Student: The target is a YlxR family protein from unclassified Chloroflexota: MKRTVRSSEAKRSAPSGTKSRGALPPARRAGGSSGGQAARTLPQRTCVACRTTRPKRELVRVVRSPLGELSVDLRGKAPGRGAYLDPDAGCLERGLAEGALSRALEIPIDEGAAAKLRTELAAAAKERRTNA

The starting binder is an antibody Fv: VH: QVQLVQSGAEVKKPGASVKVSCKASGYTFTNPQIHWVRQAPGQGLEWMGYIAFNRKTTKYNEKFKGKATMTSDTSASTAYMELSSLRSDDTAVYYCARPDRLTGFFAYWGQGTTVTVSS VL: DIVMTQSPSTLSASVGDRVTITCKASQSKINLVAWYQQKPGKAPKLLISDADTSNSGVPSRFSGSGSGTEFTLTISSLQPDDFATYFCQQFYITPSTFGQGTKLEIK

The two are predicted to dock like this:
Amino acid sequence: MKRTVRSSEAKRSAPSGTKSRGALPPARRAGGSSGGQAARTLPQRTCVACRTTRPKRELVRVVRSPLGELSVDLRGKAPGRGAYLDPDAGCLERGLAEGALSRALEIPIDEGAAAKLRTELAAAAKERRTNA
Amino acid sequence: QVQLVQSGAEVKKPGASVKVSCKASGYTFTNPQIHWVRQAPGQGLEWMGYIAFNRKTTKYNEKFKGKATMTSDTSASTAYMELSSLRSDDTAVYYCARPDRLTGFFAYWGQGTTVTVSS
Amino acid sequence: DIVMTQSPSTLSASVGDRVTITCKASQSKINLVAWYQQKPGKAPKLLISDADTSNSGVPSRFSGSGSGTEFTLTISSLQPDDFATYFCQQFYITPSTFGQGTKLEIK
């Protein structure tokens, strides 16, 4: 079986940017006019556990900080090595059990770190349900 | 709507084995986990572990390693749990359960399968 | 393993009463706690997830609260349908564990 880990998290240049980008990609909006246009203009990321590719905003970034601490990065700007998960609670558990998350983040994940990630992912999902 | 339908009650002698099935319906199996929970007569609930479909990844409560084997048939949308070397203290109701997608807690339960082990 | 200790083990109450069931975790900083209702011969039914979030379709008289080591399920005005056994569950650390249960009986 093959694992397709795209180093999608490779280093996103780490500006602690506060900056907006206002740039418009005009040519892409003229195109499809249908759902296909949305797919072409949005950054895509792949869940390390289920390997489904979705727009980045539909996934949750998990990050290993430069000091080796693991957390859920809701804003996508925390420094360190990241990996993306589908917000489905099963994806975190699968990624932990299969070792996919530890491999993507290049650090062992003990039960304490796993518990922290479960808590933070659940909080993110709870916030999304409340605001929906 | 999500439904979990389990196989019927079983009566077994000590030393035998039993395989309980849990058929899921009402959703596609893109990211499914089926958990197994046991309840001995008059007792509380014990988490036994889960199987994630597709890659057949399992996680067991250490208490049940060697006793329980969880498998799945993705094409049949069915999870299985086999209990080996049955003893009288394996007598219990065995539930399958599926977590809510977002909270991870068990929003969907099968009806339970009673396994009775007696001489 | 995290031990979840419920109190009381049995609670007698009347229709209309406000009741509180407590679940205490053997470790601090727990917040991934759920509550289930179970009637004889039936599977458990999820009431509350993440300590305080009601599952869809659960009557508003059921509420949850707590963090850290202590969690409560409150039923604000008991109905006849609420006499059952209640379980808390943590899924903060594997293995997931349940409390021993609280049987709520009619007085």

Where do they meet?

Tutor: Mostly along target helices carrying Glu93, Arg94, Glu98, Glu111, Arg118 and Lys126, and at a loop carrying Asp86 and Asp88. HC and LC mark the binder's heavy and light chains, each numbered sequentially, and unmarked residues are the target's. Every structure and binding outcome here is computed, not measured.

Student: Does LC I93K reduce binding to the target?

Tutor: Yes, predicted binding falls far below that of the start. LC Ile93 rests against Glu111. Lysine might seem a natural partner for that acid, but the variant has no reliable pose, so contacts cannot explain the loss.

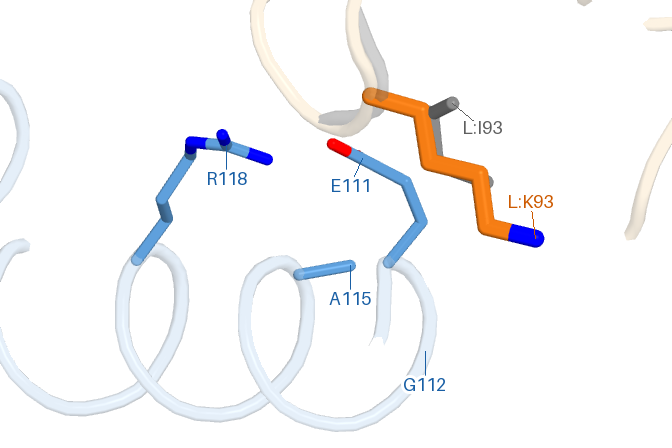
LC I93K is laid onto the earlier pose, with the old side chain gray, the new one orange, and target Glu111, Ala115 and Arg118 blue. Only one of the repeated predictions is pictured each time, with dashes for its possible hydrogen bonds; the text counts only contacts that most of the models share.

Student: Is LC N31S predicted to be the better binder?

Tutor: Yes, predicted better, and it becomes the running best. Serine keeps asparagine's hydrogen bond to Thr119 without pressing against it. LC Asp50 gains a salt bridge to Lys126, while LC Thr53 loses its bond to that lysine and HC Leu102 its packing against Arg129. The smaller side chain may let the light chain settle differently.

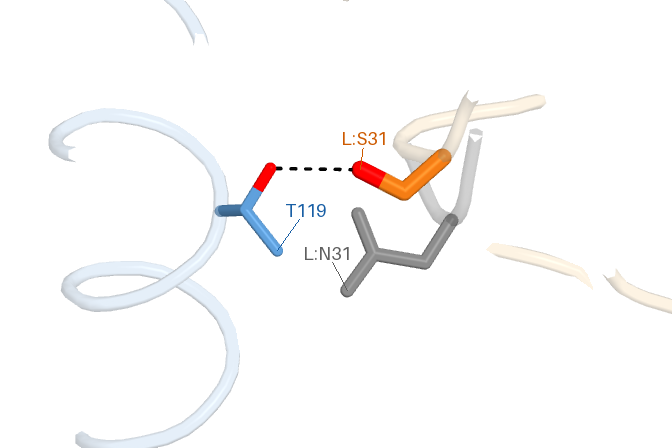
LC N31S is shown beside target Thr119.

Student: On this background, should LC I93K be considered a gain-of-binding variant?

Tutor: No, it again loses heavily in predicted binding. The isoleucine still lies against Glu111, and lysine again yields no trustworthy pose. The repeat suggests that a branched, nonpolar side chain suits this spot better than a long, charged one.

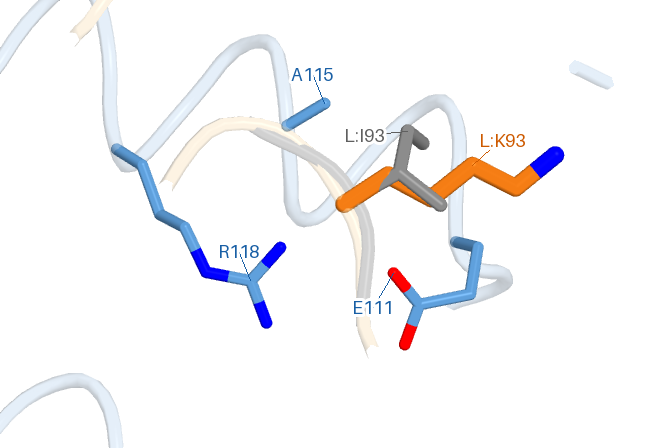
LC I93K is overlaid on the earlier pose near target Glu111, Ala115 and Arg118.

Student: Does HC T57H + LC D50I reduce binding?

Tutor: Yes, the predicted reduction is large. HC Thr57 hydrogen-bonds to Glu98, and LC Asp50 pairs with Lys126. Histidine adds bulk and isoleucine removes a charge, but the variant cannot be placed confidently, and either substitution could be responsible.

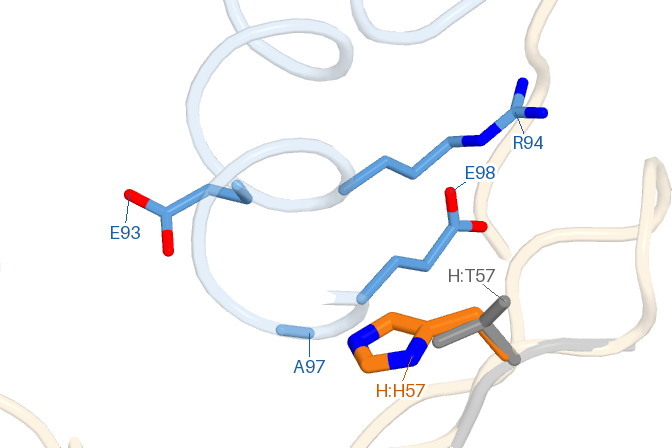
HC T57H is laid onto the earlier pose beside target Glu93, Arg94, Ala97 and Glu98.

Student: Is LC T94D predicted to bind better?

Tutor: No, predicted far worse. LC Thr94, in the third light-chain loop, hydrogen-bonds to Arg118 and, through its backbone, to Glu111. No dependable pose emerges for aspartate, though repulsion from Glu93 and Glu111 is a plausible cause.

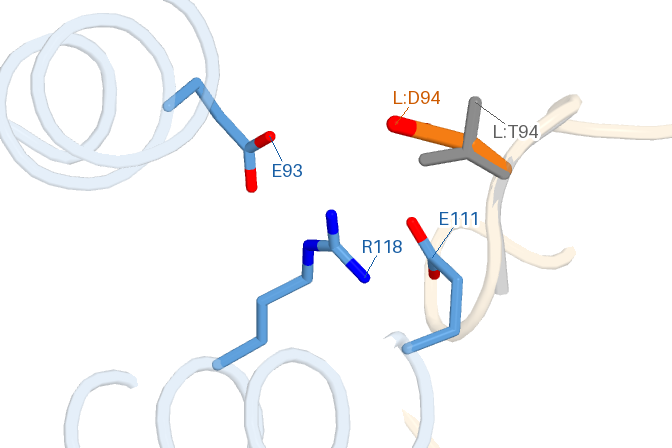
LC T94D is overlaid on the earlier pose among target Glu93, Glu111 and Arg118.

Student: Should LC D50N count as a gain-of-binding variant?

Tutor: No, it is predicted to lose a great deal of binding, and its placement is uncertain. LC Asp50 lies against Lys126 and forms a salt bridge with it. Asparagine has nearly the same shape but is neutral, which suggests that the negative charge matters.

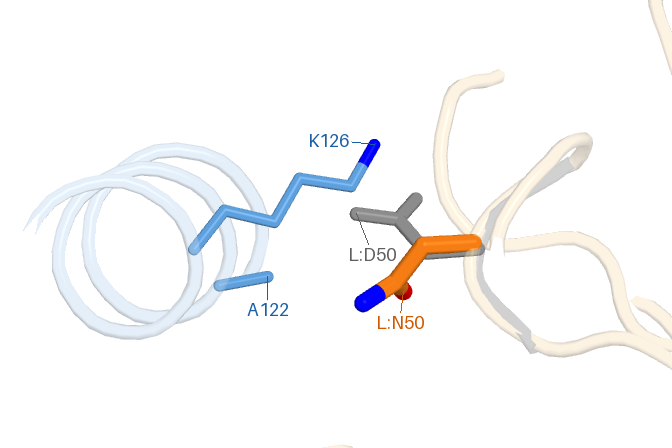
LC D50N is laid onto the earlier pose near target Ala122 and Lys126.

Student: Does LC Y92D reduce binding?

Tutor: Yes, predicted binding drops sharply. LC Tyr92 covers Ala115, and its backbone hydrogen-bonds to Arg118. The variant has no convincing pose, but a small charged group is probably a poor replacement for a ring against alanine's methyl group.

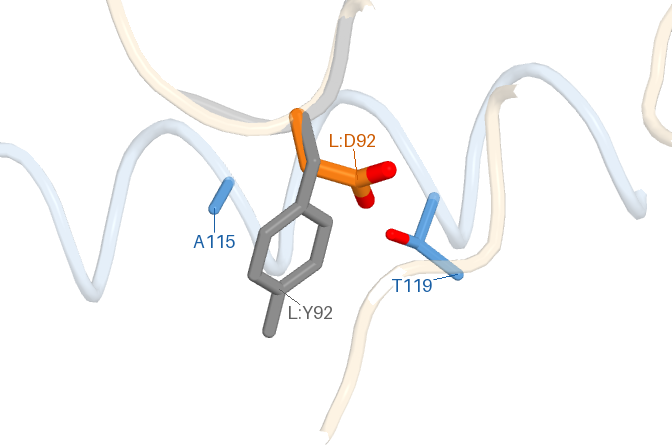
LC Y92D is overlaid on the earlier pose beside target Ala115 and Thr119.

Student: Is HC G104Y + LC T94N predicted to be the better binder?

Tutor: Yes, predicted better, and both substitutions join the running best. In the third heavy-chain loop, HC Gly104 only grazes Ala89, whereas tyrosine meets Ala89, Glu93 and Arg118 and hydrogen-bonds to Glu93. LC Asn94 keeps the backbone bond to Glu111 but drops the bond to Arg118. HC Leu102 gains contacts with Asp88 and Arg129, while HC Arg101 loses its Asp88 salt bridge and its backbone bond to Ala89. Neither substitution can take the credit alone.

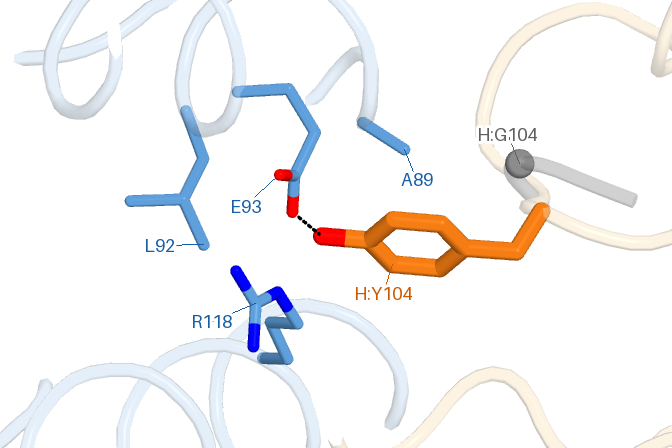
HC G104Y is shown with target Ala89, Leu92, Glu93 and Arg118.

Student: Should LC Y92F be considered a gain-of-binding variant?

Tutor: No, it loses predicted binding. Phenylalanine keeps the Ala115 contact and the backbone bond to Arg118, so local contacts do not explain the preference for tyrosine's hydroxyl. Elsewhere, HC Leu102 stops packing against Arg129, and LC Thr53 loses a bond to Lys126 that is present again in the running best.

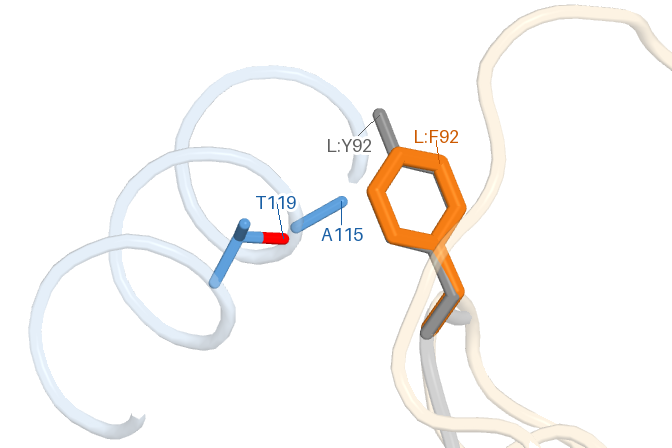
LC Y92F is shown beside target Ala115 and Thr119.

Student: Does HC Y104P reduce binding?

Tutor: No, it increases predicted binding and becomes the running best. Proline keeps only the Ala89 contact, giving up those with Glu93 and Arg118. Lost contacts do not account for a gain, but proline restricts the backbone and may hold the loop in a favorable shape.

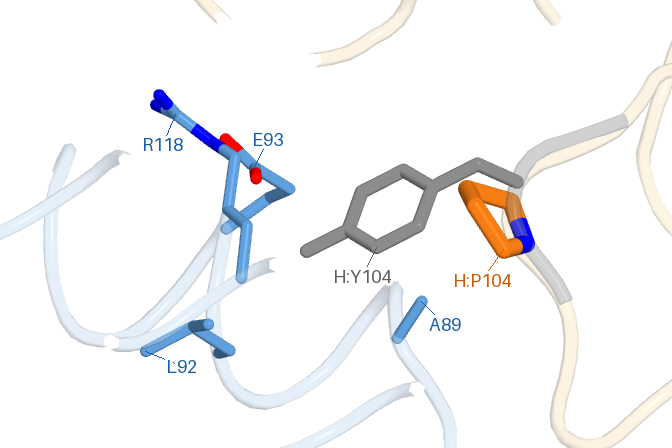
HC Y104P is shown among target Ala89, Leu92, Glu93 and Arg118.

Student: Is LC S31K + LC N94A predicted to bind better?

Tutor: No, predicted far worse. Lysine leans on Thr119 without serine's hydrogen bond. LC Asn94 bonds to Glu93 in the running best, whereas alanine offers just a backbone bond to Glu111. Either lost bond could matter, and this variant does not separate them.

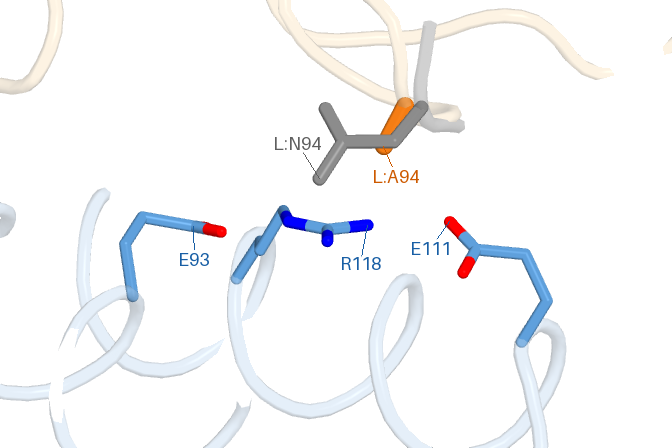
LC N94A is shown with target Glu93, Glu111 and Arg118.

Student: Should HC T57N count as a gain-of-binding variant?

Tutor: No, the predicted loss is large. Like threonine, asparagine touches Glu98 and hydrogen-bonds to it, and it adds a bond to Arg94. Other bonds rearrange: HC Asn54 gains Cys50 and Arg94, HC Arg55 loses Ala49, and the HC Leu102 backbone trades Asp88 and Arg129 for Pro87. That wider shift may cost more than the added bonds return.

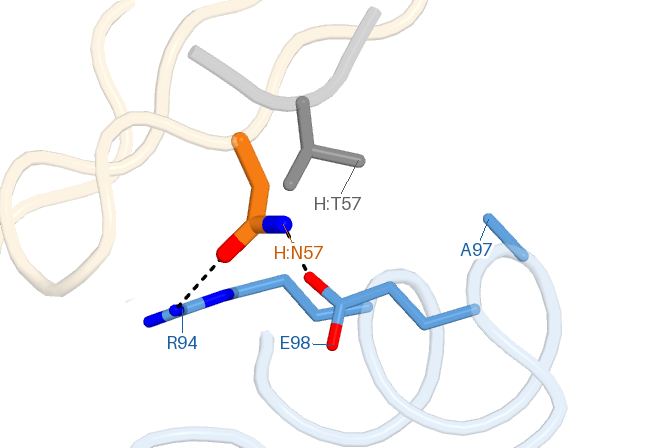
HC T57N is shown near target Arg94, Ala97 and Glu98.

Student: Does HC N31Y + LC L32Q reduce binding?

Tutor: Yes, predicted binding falls steeply, and no credible pose remains. HC Asn31 hydrogen-bonds to Arg94, and LC Leu32 sits against Arg118. Tyrosine may crowd the first site, or glutamine may weaken nonpolar packing at the second.

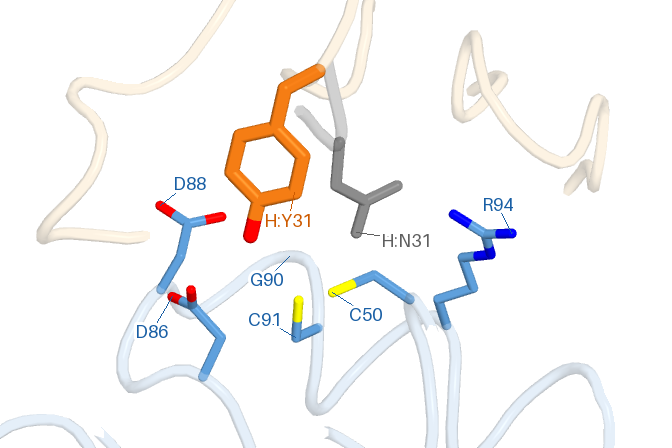
HC N31Y is laid onto the earlier pose near target Cys50, Asp88, Gly90, Cys91 and Arg94.

Student: Is HC L102F + HC P104A predicted to be the better binder?

Tutor: No, predicted worse. HC Leu102 touches Pro87, Asp88 and Arg129, with backbone bonds to the last two. Phenylalanine lies against Ala125, Arg128 and Arg129 without those bonds, and alanine, unlike proline, hardly reaches Ala89. Either change could loosen the loop's fit.

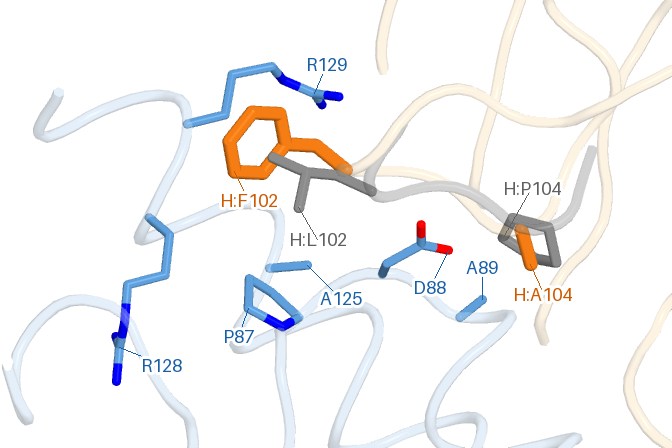
HC L102F + HC P104A is shown with target Pro87, Asp88, Ala89, Ala125, Arg128 and Arg129.

Student: Should HC R101K be considered a gain-of-binding variant?

Tutor: No, predicted binding is much weaker. HC Arg101 forms a salt bridge with Asp86 and rests on Asp88. Lysine merely brushes Pro87, Asp88 and Ala89, and HC Leu102 loses its backbone bonds. Since the charge is unchanged, arginine's reach and flat guanidinium group probably matter.

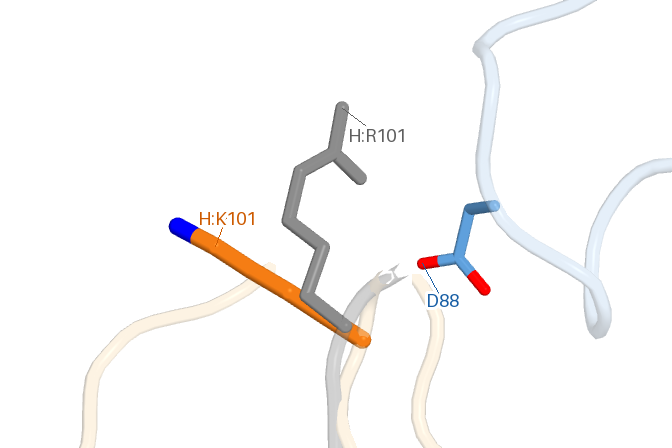
HC R101K is shown beside target Asp88, with the old binder laid onto the new pose.

Student: Which design ranks highest overall?

Tutor: The one carrying HC G104P + LC N31S + LC T94N, which is predicted to bind far better than the start and has a confidently modeled interface. Its sequence is: VH: QVQLVQSGAEVKKPGASVKVSCKASGYTFTNPQIHWVRQAPGQGLEWMGYIAFNRKTTKYNEKFKGKATMTSDTSASTAYMELSSLRSDDTAVYYCARPDRLTPFFAYWGQGTTVTVSS VL: DIVMTQSPSTLSASVGDRVTITCKASQSKISLVAWYQQKPGKAPKLLISDADTSNSGVPSRFSGSGSGTEFTLTISSLQPDDFATYFCQQFYINPSTFGQGTKLEIK

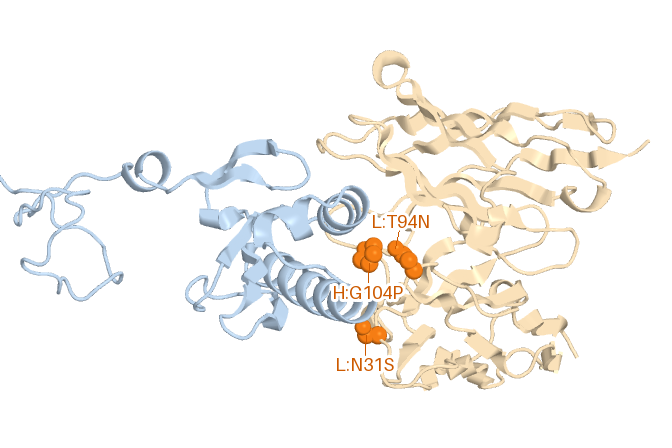
The whole final complex shows the target in pale blue, the binder in pale orange, and side chains that differ from the start as orange spheres.

Student: What does this target want from a binder?

Tutor: At the target's acidic loop and neighboring Ala89, the predictions favor HC Arg101 reaching Asp86, HC Leu102 against Pro87 and Asp88, and a rigid HC Pro104. Along the helices they favor compact hydrogen-bonding side chains: HC Thr57 for Glu98 and LC Ser31 for Thr119. LC Asn94 at Glu93 and HC Asn31 at Arg94 fit that pattern, though the evidence for them, as for HC Leu102 and LC Leu32, comes from paired substitutions. The light chain also does best with acidic LC Asp50 near Lys126, aromatic LC Tyr92 on Ala115, and nonpolar LC Ile93.

The predictions disfavor lysine at LC 93, aspartate at LC 92 or LC 94, and removing the charge at LC 50. Even the conservative HC R101K, HC T57N and LC Y92F lower predicted binding, so similar chemistry is no substitute for the side chain that fits.